The surface this antibody Fv covers is a stretch of β-strands and adjoining loops on the TRAM domain of RimO, the ribosomal protein uS12 methylthiotransferase of Lachnoclostridium phytofermentans. Every effect on binding described here, like every structure, is computed rather than measured in a laboratory.

Target: ESMVGRKLKVMIEGKLVEDGIFIGRTYMDAPNIDGYIFVHTKDELMSGEFVEVTVTEAKEYDLIGTAE

Starting binder: VH: EVQLLESGGGLVQPGGSLRLSCAASGFSGLTIESSWVRQAPGKGLEWVSSIKLVGGNTYYADSVKGRFTISRDNSKNTLYLQMNSLRAEDTAVYYCAREYLTKSPSGGTQQVWGQGTTVTVSS VL: QAVLTQPASLSASPGASASLTCTLRSGISVGSKYIYWYQQKPGSPPQYLLRYYSDSNKQQGSGVPSRFSGSKDASANAGILLISGLQSEDEADYYCMIEHRYGWVFGGGTKLTVL

Co-folded model of the target and the binder:
């Protein structure tokens, strides 16, 4: 079941050491053990902010995406 | 240009301990998982342990649980494997591997492996 | 029963193609797994080649030539590494891997000989 290309509602939890990469929580059916997603963006995002993220890679336990 | 270098291998008697290190250099991405994989002489690859960035969760192969501990020091960009109660069957080349997210949005995750460090457990 | 099964050896001619299989144990569906592939030459560490989940969810390793590609054979419950245009430097051991229950599981490896 492919997640790549799906758009998810994500709450930003923080900025990671690398510029332009944030970590957030997905708001889907059920946030399982790994309800986190790594988010690429050029924007300045704030903790607690909700953004729409397009999934670009969906590993078994990790999601990666980009914010518009 | 990401390079991983293992160290700390050597000859040790059964029951002994060793601590392996894996230092990263040339790094330009976010490490999301670090792993140890070993290869006994003439044998295939065997996963040993992993540590995840999110949550810091650690995972171990059944053959090493309770004896080995994976850890990391982010300030030194170094991964460790503490090996206690060593047995002859732990003899192997130990590789570290990293899965990292590149800065390029189109690049996604990549894996890089080190050169290996040899552990020999023998009387 | 092994979680992943690979043939021990395979031979193919230069310029031809080799199809390396990685069969998952009954009870684990190839359709639900990323299949990772690695190349290891004698005396060297393994090198990551690629991973494959589907045509829309796959990744080529950095610097890995496009003549290496992944696919799946659902009827055989197997991942497949295809190497086209075989060259002498492709002679190596090839391992598959899946993530299973938060760990990595490797196949036994296939020794590819290019004659």

Binder residues carry VH or VL and are numbered sequentially along each chain; all other residues are the target's. Each round mutates the parent, the best design so far.

Consider VH p.Leu101Tyr, at a CDR-H3 leucine nestled among Ile21, Phe38, His40 and Ile64. Does it raise, lower, or preserve predicted binding?

Result: It lowers it. The variant cannot be placed reliably, but a bulky, hydroxyl-tipped ring probably fits this largely hydrophobic site poorly.

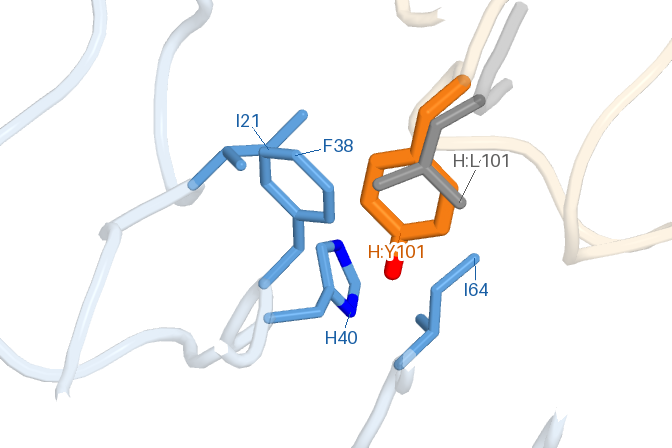
VH p.Leu101Tyr, old side chain gray and new orange, with target Ile21, Phe38, His40 and Ile64 in blue. Throughout, dashed lines are the polar contacts of just the one model drawn; some don't hold up in repeat predictions, and the text doesn't count them.

VH Gly29 has no steady partner, while VL Tyr34 lies against Ala58 and Lys59 and hydrogen-bonds to the Ala58 backbone. Does VH p.Gly29Gln with VL p.Tyr34Phe give better predicted affinity than the parent has?

Result: No, poorer predicted affinity. The pose is uncertain, and losing either the tyrosine's hydroxyl or the glycine's flexibility could be responsible.

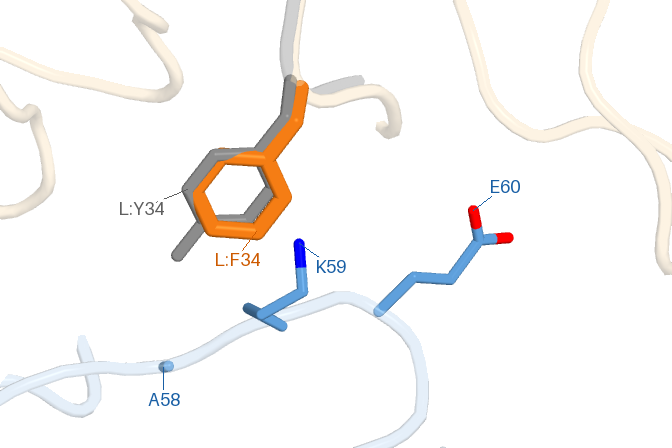
VL p.Tyr34Phe with target Ala58, Lys59 and Glu60.

VH Leu30 rests on Leu16, Ile21 and Phe38, and VL Glu99 grazes Lys59, Glu60 and Tyr61. True or false: VH p.Leu30Lys with VL p.Glu99His would favor modelled binding?

Result: False; the pair is predicted to disfavor it. No dependable pose emerges. A charge on the hydrophobic patch is a plausible cause, though neither mutation is tested alone.

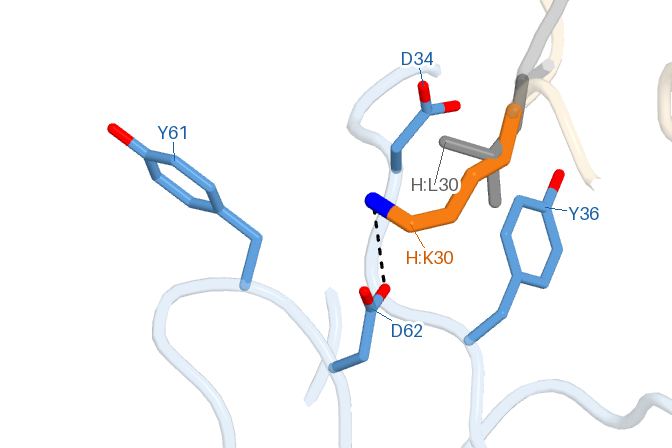
VH p.Leu30Lys, the old binder laid onto the new pose, with target Asp34, Tyr36, Tyr61 and Asp62.

VH Ile32 touches Phe38 and Asp62, and VL Glu99 still skims Lys59 to Tyr61. Is the binder predicted to bind better with VH p.Ile32Val and VL p.Glu99Val?

Result: No, worse. The new contacts are unclear, but a shorter side chain may cover Phe38 less well.

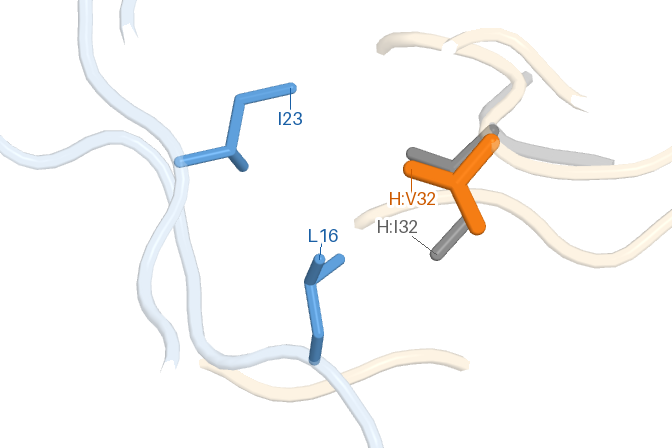
VH p.Ile32Val, the old binder laid onto the new pose, with target Leu16 and Ile23.

VH Gly108 brushes Glu57, and VL Tyr102 leans on Tyr61. Is VH p.Gly108Ala with VL p.Tyr102Phe deleterious to predicted binding?

Result: No, it is neutral, and the parent stays. Alanine likewise brushes Glu57, while phenylalanine meets Tyr61 and hydrogen-bonds to it through the backbone. The ring seems to suffice without its hydroxyl.

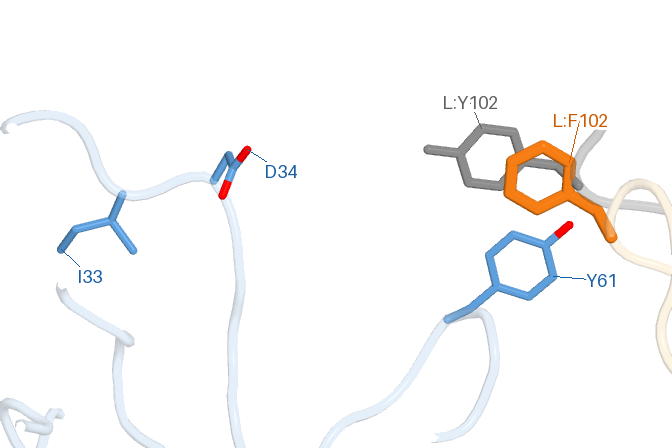
VL p.Tyr102Phe with target Ile33, Asp34 and Tyr61.

VH Leu101 sits among Ile21, Phe38, His40 and Ile64, whereas VL Ser56 has no lasting contact. Would one anticipate weaker predicted binding with VH p.Leu101Ser and VL p.Ser56Met?

Result: Yes, weaker binding is predicted, with no trustworthy pose. The methionine may contribute, but setbacks with both serine and tyrosine suggest that VH position 101 needs a medium-sized hydrophobe.

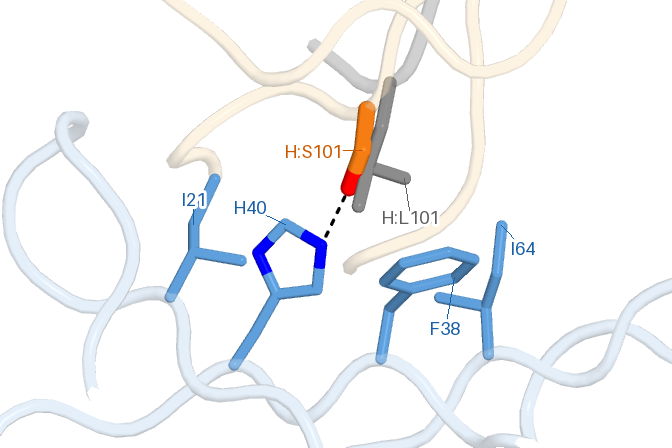
VH p.Leu101Ser with target Ile21, Phe38, His40 and Ile64.

Consider VH p.Pro105His, at a CDR-H3 proline resting on His40. Does it raise, lower, or preserve predicted binding?

Result: It preserves it, and the parent is unchanged. The pose is too uncertain to explain why.

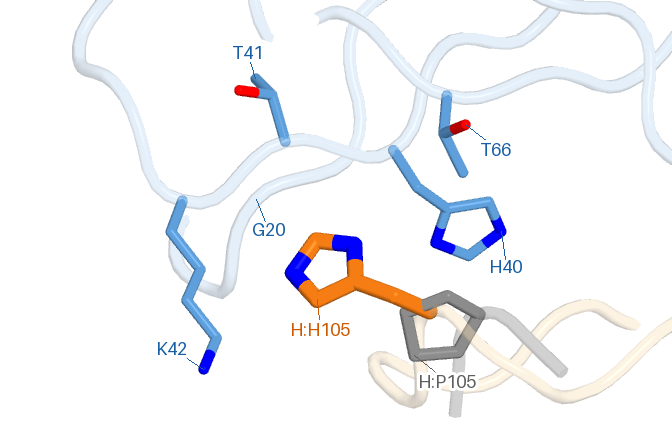
VH p.Pro105His with target His40, Thr41 and Lys42.

In CDR-H2, VH Lys52 forms a salt bridge with Asp62. Does VH p.Lys52Arg give better predicted affinity than the parent has?

Result: Yes, better predicted affinity, and this becomes the parent. Arginine keeps the bridge and adds contact with Tyr61. Its broad, flat guanidinium group probably lets it serve the acid and the neighboring aromatic residue at once.

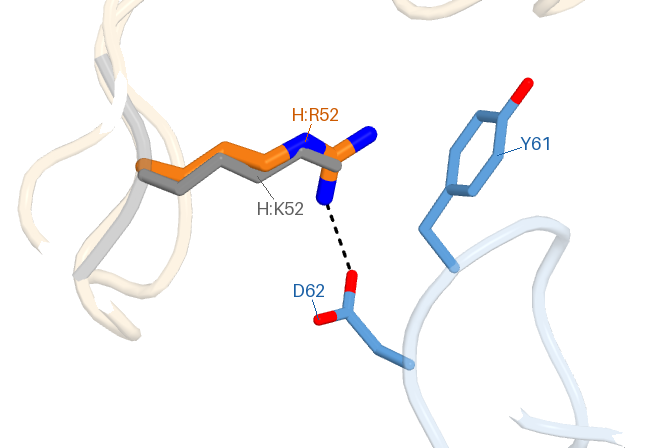
VH p.Lys52Arg with target Tyr61 and Asp62.

In this parent, VH Ile32 of CDR-H1 touches Phe38. True or false: VH p.Ile32Val alone would favor modelled binding?

Result: False; it is predicted to disfavor it. Valine still reaches Phe38, while VH Glu99 now sits near the similarly charged Glu57. Thinner packing from one less carbon, or that repulsion, may explain the loss.

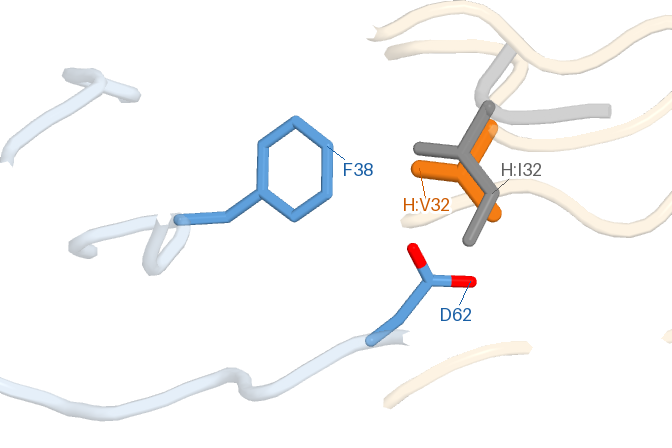
VH p.Ile32Val with target Phe38 and Asp62.

In CDR-L3, VL His100 grazes Tyr61, and the backbone of VL Arg101 hydrogen-bonds to it. Is the binder predicted to bind better with VL p.His100Gln and VL p.Arg101Asn?

Result: Yes, better, and both are carried forward. Their own contacts are unchanged, but VL Tyr34 now meets Glu60, VL Arg51 presses against Lys59, and VL Glu99 settles on Tyr61. The pair may act indirectly, by seating VL more closely.

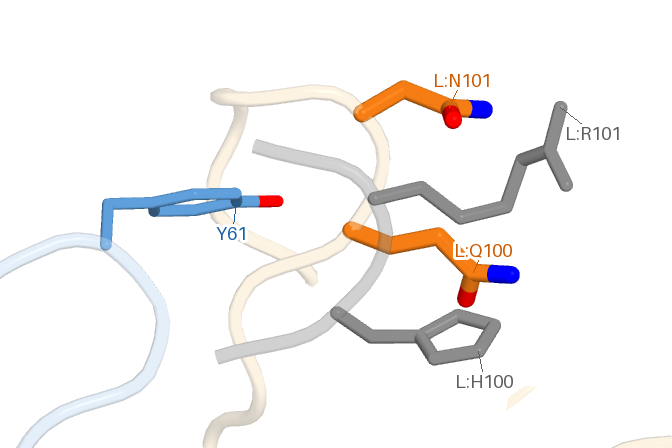
VL p.His100Gln and VL p.Arg101Asn with target Tyr61.

VH Leu53 lies on Phe38, and VL Ser54 has no steady partner. Is VH p.Leu53Thr with VL p.Ser54Tyr deleterious to predicted binding?

Result: No, it is neutral, and neither is kept. Threonine lets go of Phe38 as VH Val54 picks up Ile23, and the new tyrosine takes over Glu1 from VL Tyr53. Gains and losses may cancel.

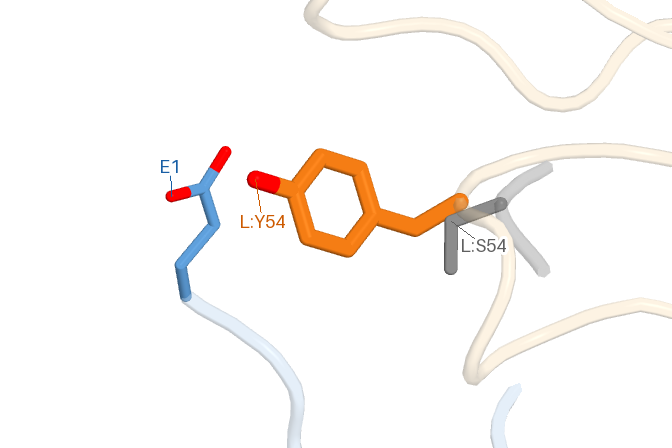
VL p.Ser54Tyr with target Glu1.

VH Thr102 makes a backbone hydrogen bond to His40. In CDR-L2, VL Asn57 touches Val4 and hydrogen-bonds to the Ala58 backbone. Would one anticipate weaker predicted binding with VH p.Thr102Ser and VL p.Asn57Asp?

Result: No; better binding is predicted, and both enter the parent. Serine keeps the His40 bond. Aspartate trades the Ala58 bond for one to Ser2 and lies against Ser2 and Val4. Elsewhere, VL Tyr53 reaches Ser2, and new hydrogen bonds join VL Gln59 to Glu57 and VH Arg52 to the Tyr61 backbone. A closer fit at the domain's N-terminus may be the benefit, though the credit belongs to the pair.

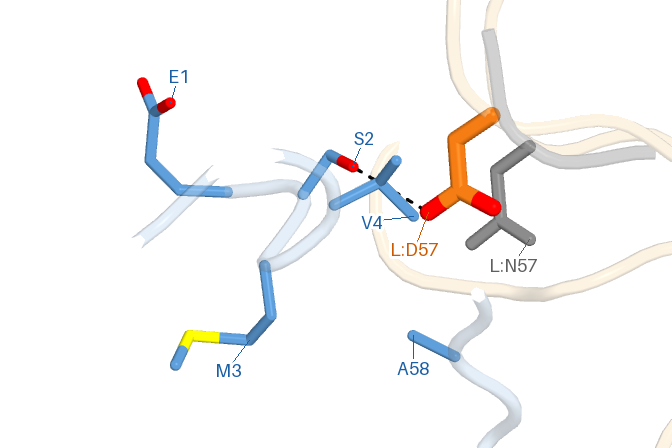
VL p.Asn57Asp with target Glu1, Ser2, Val4 and Ala58.

Consider VH p.Ser104Asp, at a serine that skims His40, together with VL p.Trp104Arg, at a tryptophan without steady contact. Do they raise, lower, or preserve predicted binding?

Result: They preserve it, and the parent stays. Neither new residue engages the target further, although VH Glu99 approaches the like charge of Asp62. These positions are probably peripheral enough to tolerate charge.

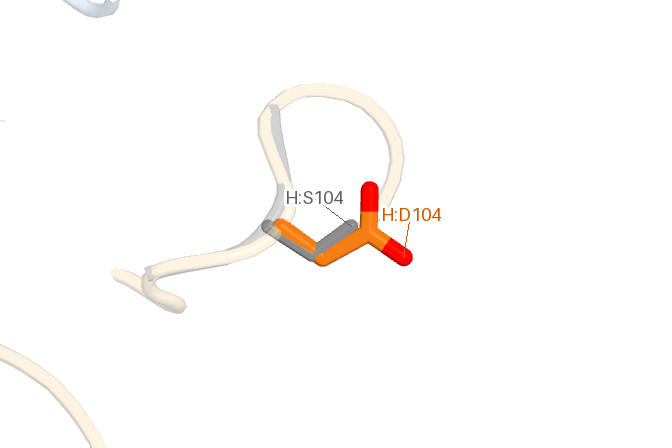
VH p.Ser104Asp, with no target residue close enough to draw.

VL Tyr102 now lies against Ile33 and Tyr61, with a backbone hydrogen bond to the latter. Does VL p.Tyr102Gln give better predicted affinity than the parent has?

Result: No, poorer predicted affinity. Glutamine holds Tyr61 but loses Ile33, and the hydrogen bonds from VH Arg52 and VL Asn101 to Tyr61 disappear. Given the earlier tolerance of phenylalanine, an aromatic ring seems to organize this corner.

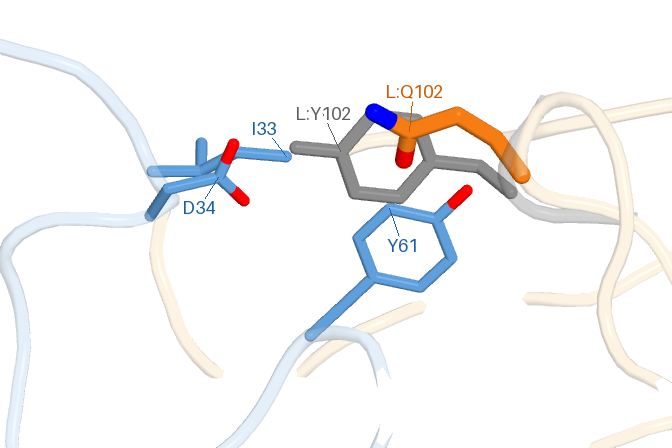
VL p.Tyr102Gln with target Ile33, Asp34 and Tyr61.

VL Asp57 hydrogen-bonds to Ser2 and touches Ser2 and Val4. True or false: VL p.Asp57Gly would favor modelled binding?

Result: False; it is predicted to disfavor it strongly. Glycine makes no steady contact. VL Tyr36 gains a hydrogen bond to Lys59, but VH Glu99 and VL Arg51 lose their packing there, and VL Tyr34 leaves Glu60. Removing this anchor probably loosens the neighboring interface too.

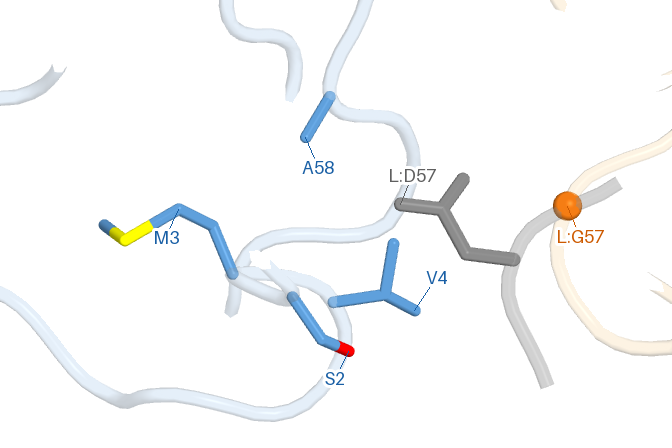
VL p.Asp57Gly with target Ser2, Met3, Val4 and Ala58.

VL Lys33 forms a salt bridge with Glu60, while VL Asp57 holds Ser2 and Val4. Is the binder predicted to bind better with VL p.Lys33Pro and VL p.Asp57Leu?

Result: No, far worse. Proline hardly reaches Glu60, and leucine keeps only Val4. VH Arg52 also loses its Tyr61 bond, VH Lys103 leaves Val17, and VL Tyr34 leaves Ala58. The likely cost is two polar links that nonpolar side chains cannot replace, though their shares are unknown.

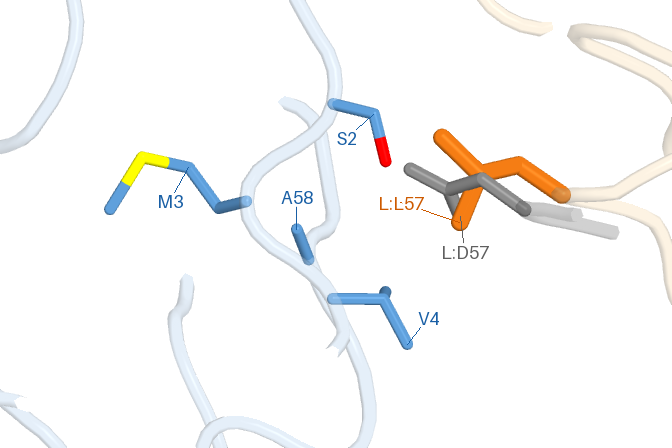
VL p.Asp57Leu with target Ser2, Met3, Val4 and Ala58.

VH Val54 sits on Tyr36 and Phe38, and VL Tyr34 spans Ala58, Lys59 and Glu60. Is VH p.Val54Thr with VL p.Tyr34Asn deleterious to predicted binding?

Result: Yes, deleterious. Threonine keeps valine's partners and adds Ile23, while asparagine offers only a hydrogen bond to the Ala58 backbone. Among other shifts, VH Leu101 slips off Phe38. Losing the tyrosine's broad surface is a plausible cause, but the threonine cannot be excluded.

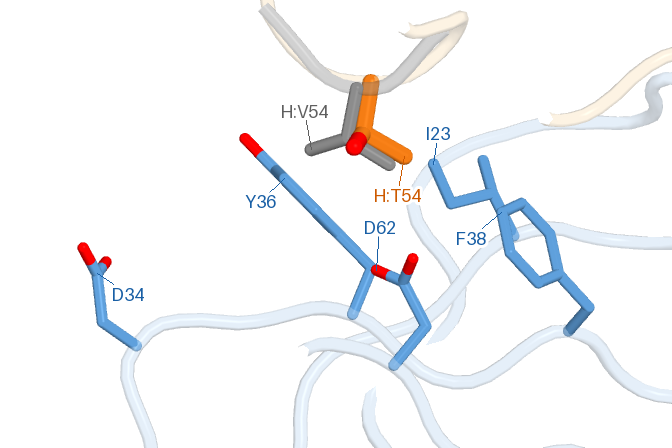
VH p.Val54Thr with target Ile23, Tyr36 and Phe38.

The framework residue VL Arg51 forms a salt bridge with Glu57 but also lies against the positive Lys59. Would one anticipate weaker predicted binding with VL p.Arg51Ile?

Result: No, comparable binding is expected, and arginine stays. Isoleucine still touches Lys59, which gains a hydrogen bond from VH Thr109. Removing an attraction and a repulsion together may leave the balance unchanged.

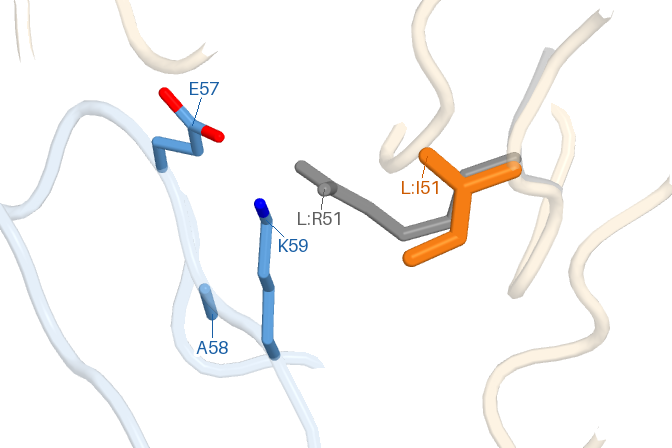
VL p.Arg51Ile with target Glu57, Ala58 and Lys59.

The best design overall carries VH p.Lys52Arg, VH p.Thr102Ser, VL p.Asn57Asp, VL p.His100Gln and VL p.Arg101Asn. It is predicted to bind far better than the start, with moderate confidence in the modelled interface.

Final binder: VH: EVQLLESGGGLVQPGGSLRLSCAASGFSGLTIESSWVRQAPGKGLEWVSSIRLVGGNTYYADSVKGRFTISRDNSKNTLYLQMNSLRAEDTAVYYCAREYLSKSPSGGTQQVWGQGTTVTVSS VL: QAVLTQPASLSASPGASASLTCTLRSGISVGSKYIYWYQQKPGSPPQYLLRYYSDSDKQQGSGVPSRFSGSKDASANAGILLISGLQSEDEADYYCMIEQNYGWVFGGGTKLTVL

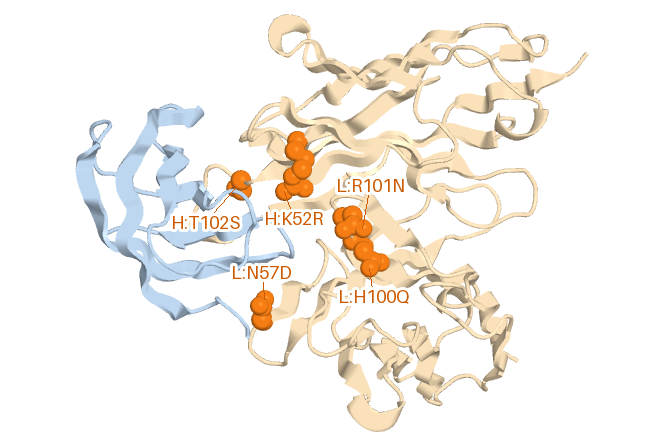
The final complex, target pale blue and binder pale orange, with side chains that differ from the start as orange spheres.

On the hydrophobic patch around Ile21 and Phe38, the predictions favor aliphatic side chains: VH Leu30, VH Ile32 and VH Leu101. At Tyr61 and Asp62, they favor VH Arg52 and an aromatic ring at VL position 102, supported by the pair VL Gln100 and VL Asn101. Toward Ser2 and Val4, they favor a short hydrogen-bonding side chain, VL Asp57. Along Ala58 to Glu60, VL Tyr34 and the positive VL Lys33 appear worth keeping, although the evidence for them, as for VH Leu30, comes from paired mutations.

The predictions argue against shrinking the aliphatic core, crowding it or adding charge to it, against replacing the contacting VL rings with smaller polar groups, and most strongly against stripping VL position 57 of its polar side chain.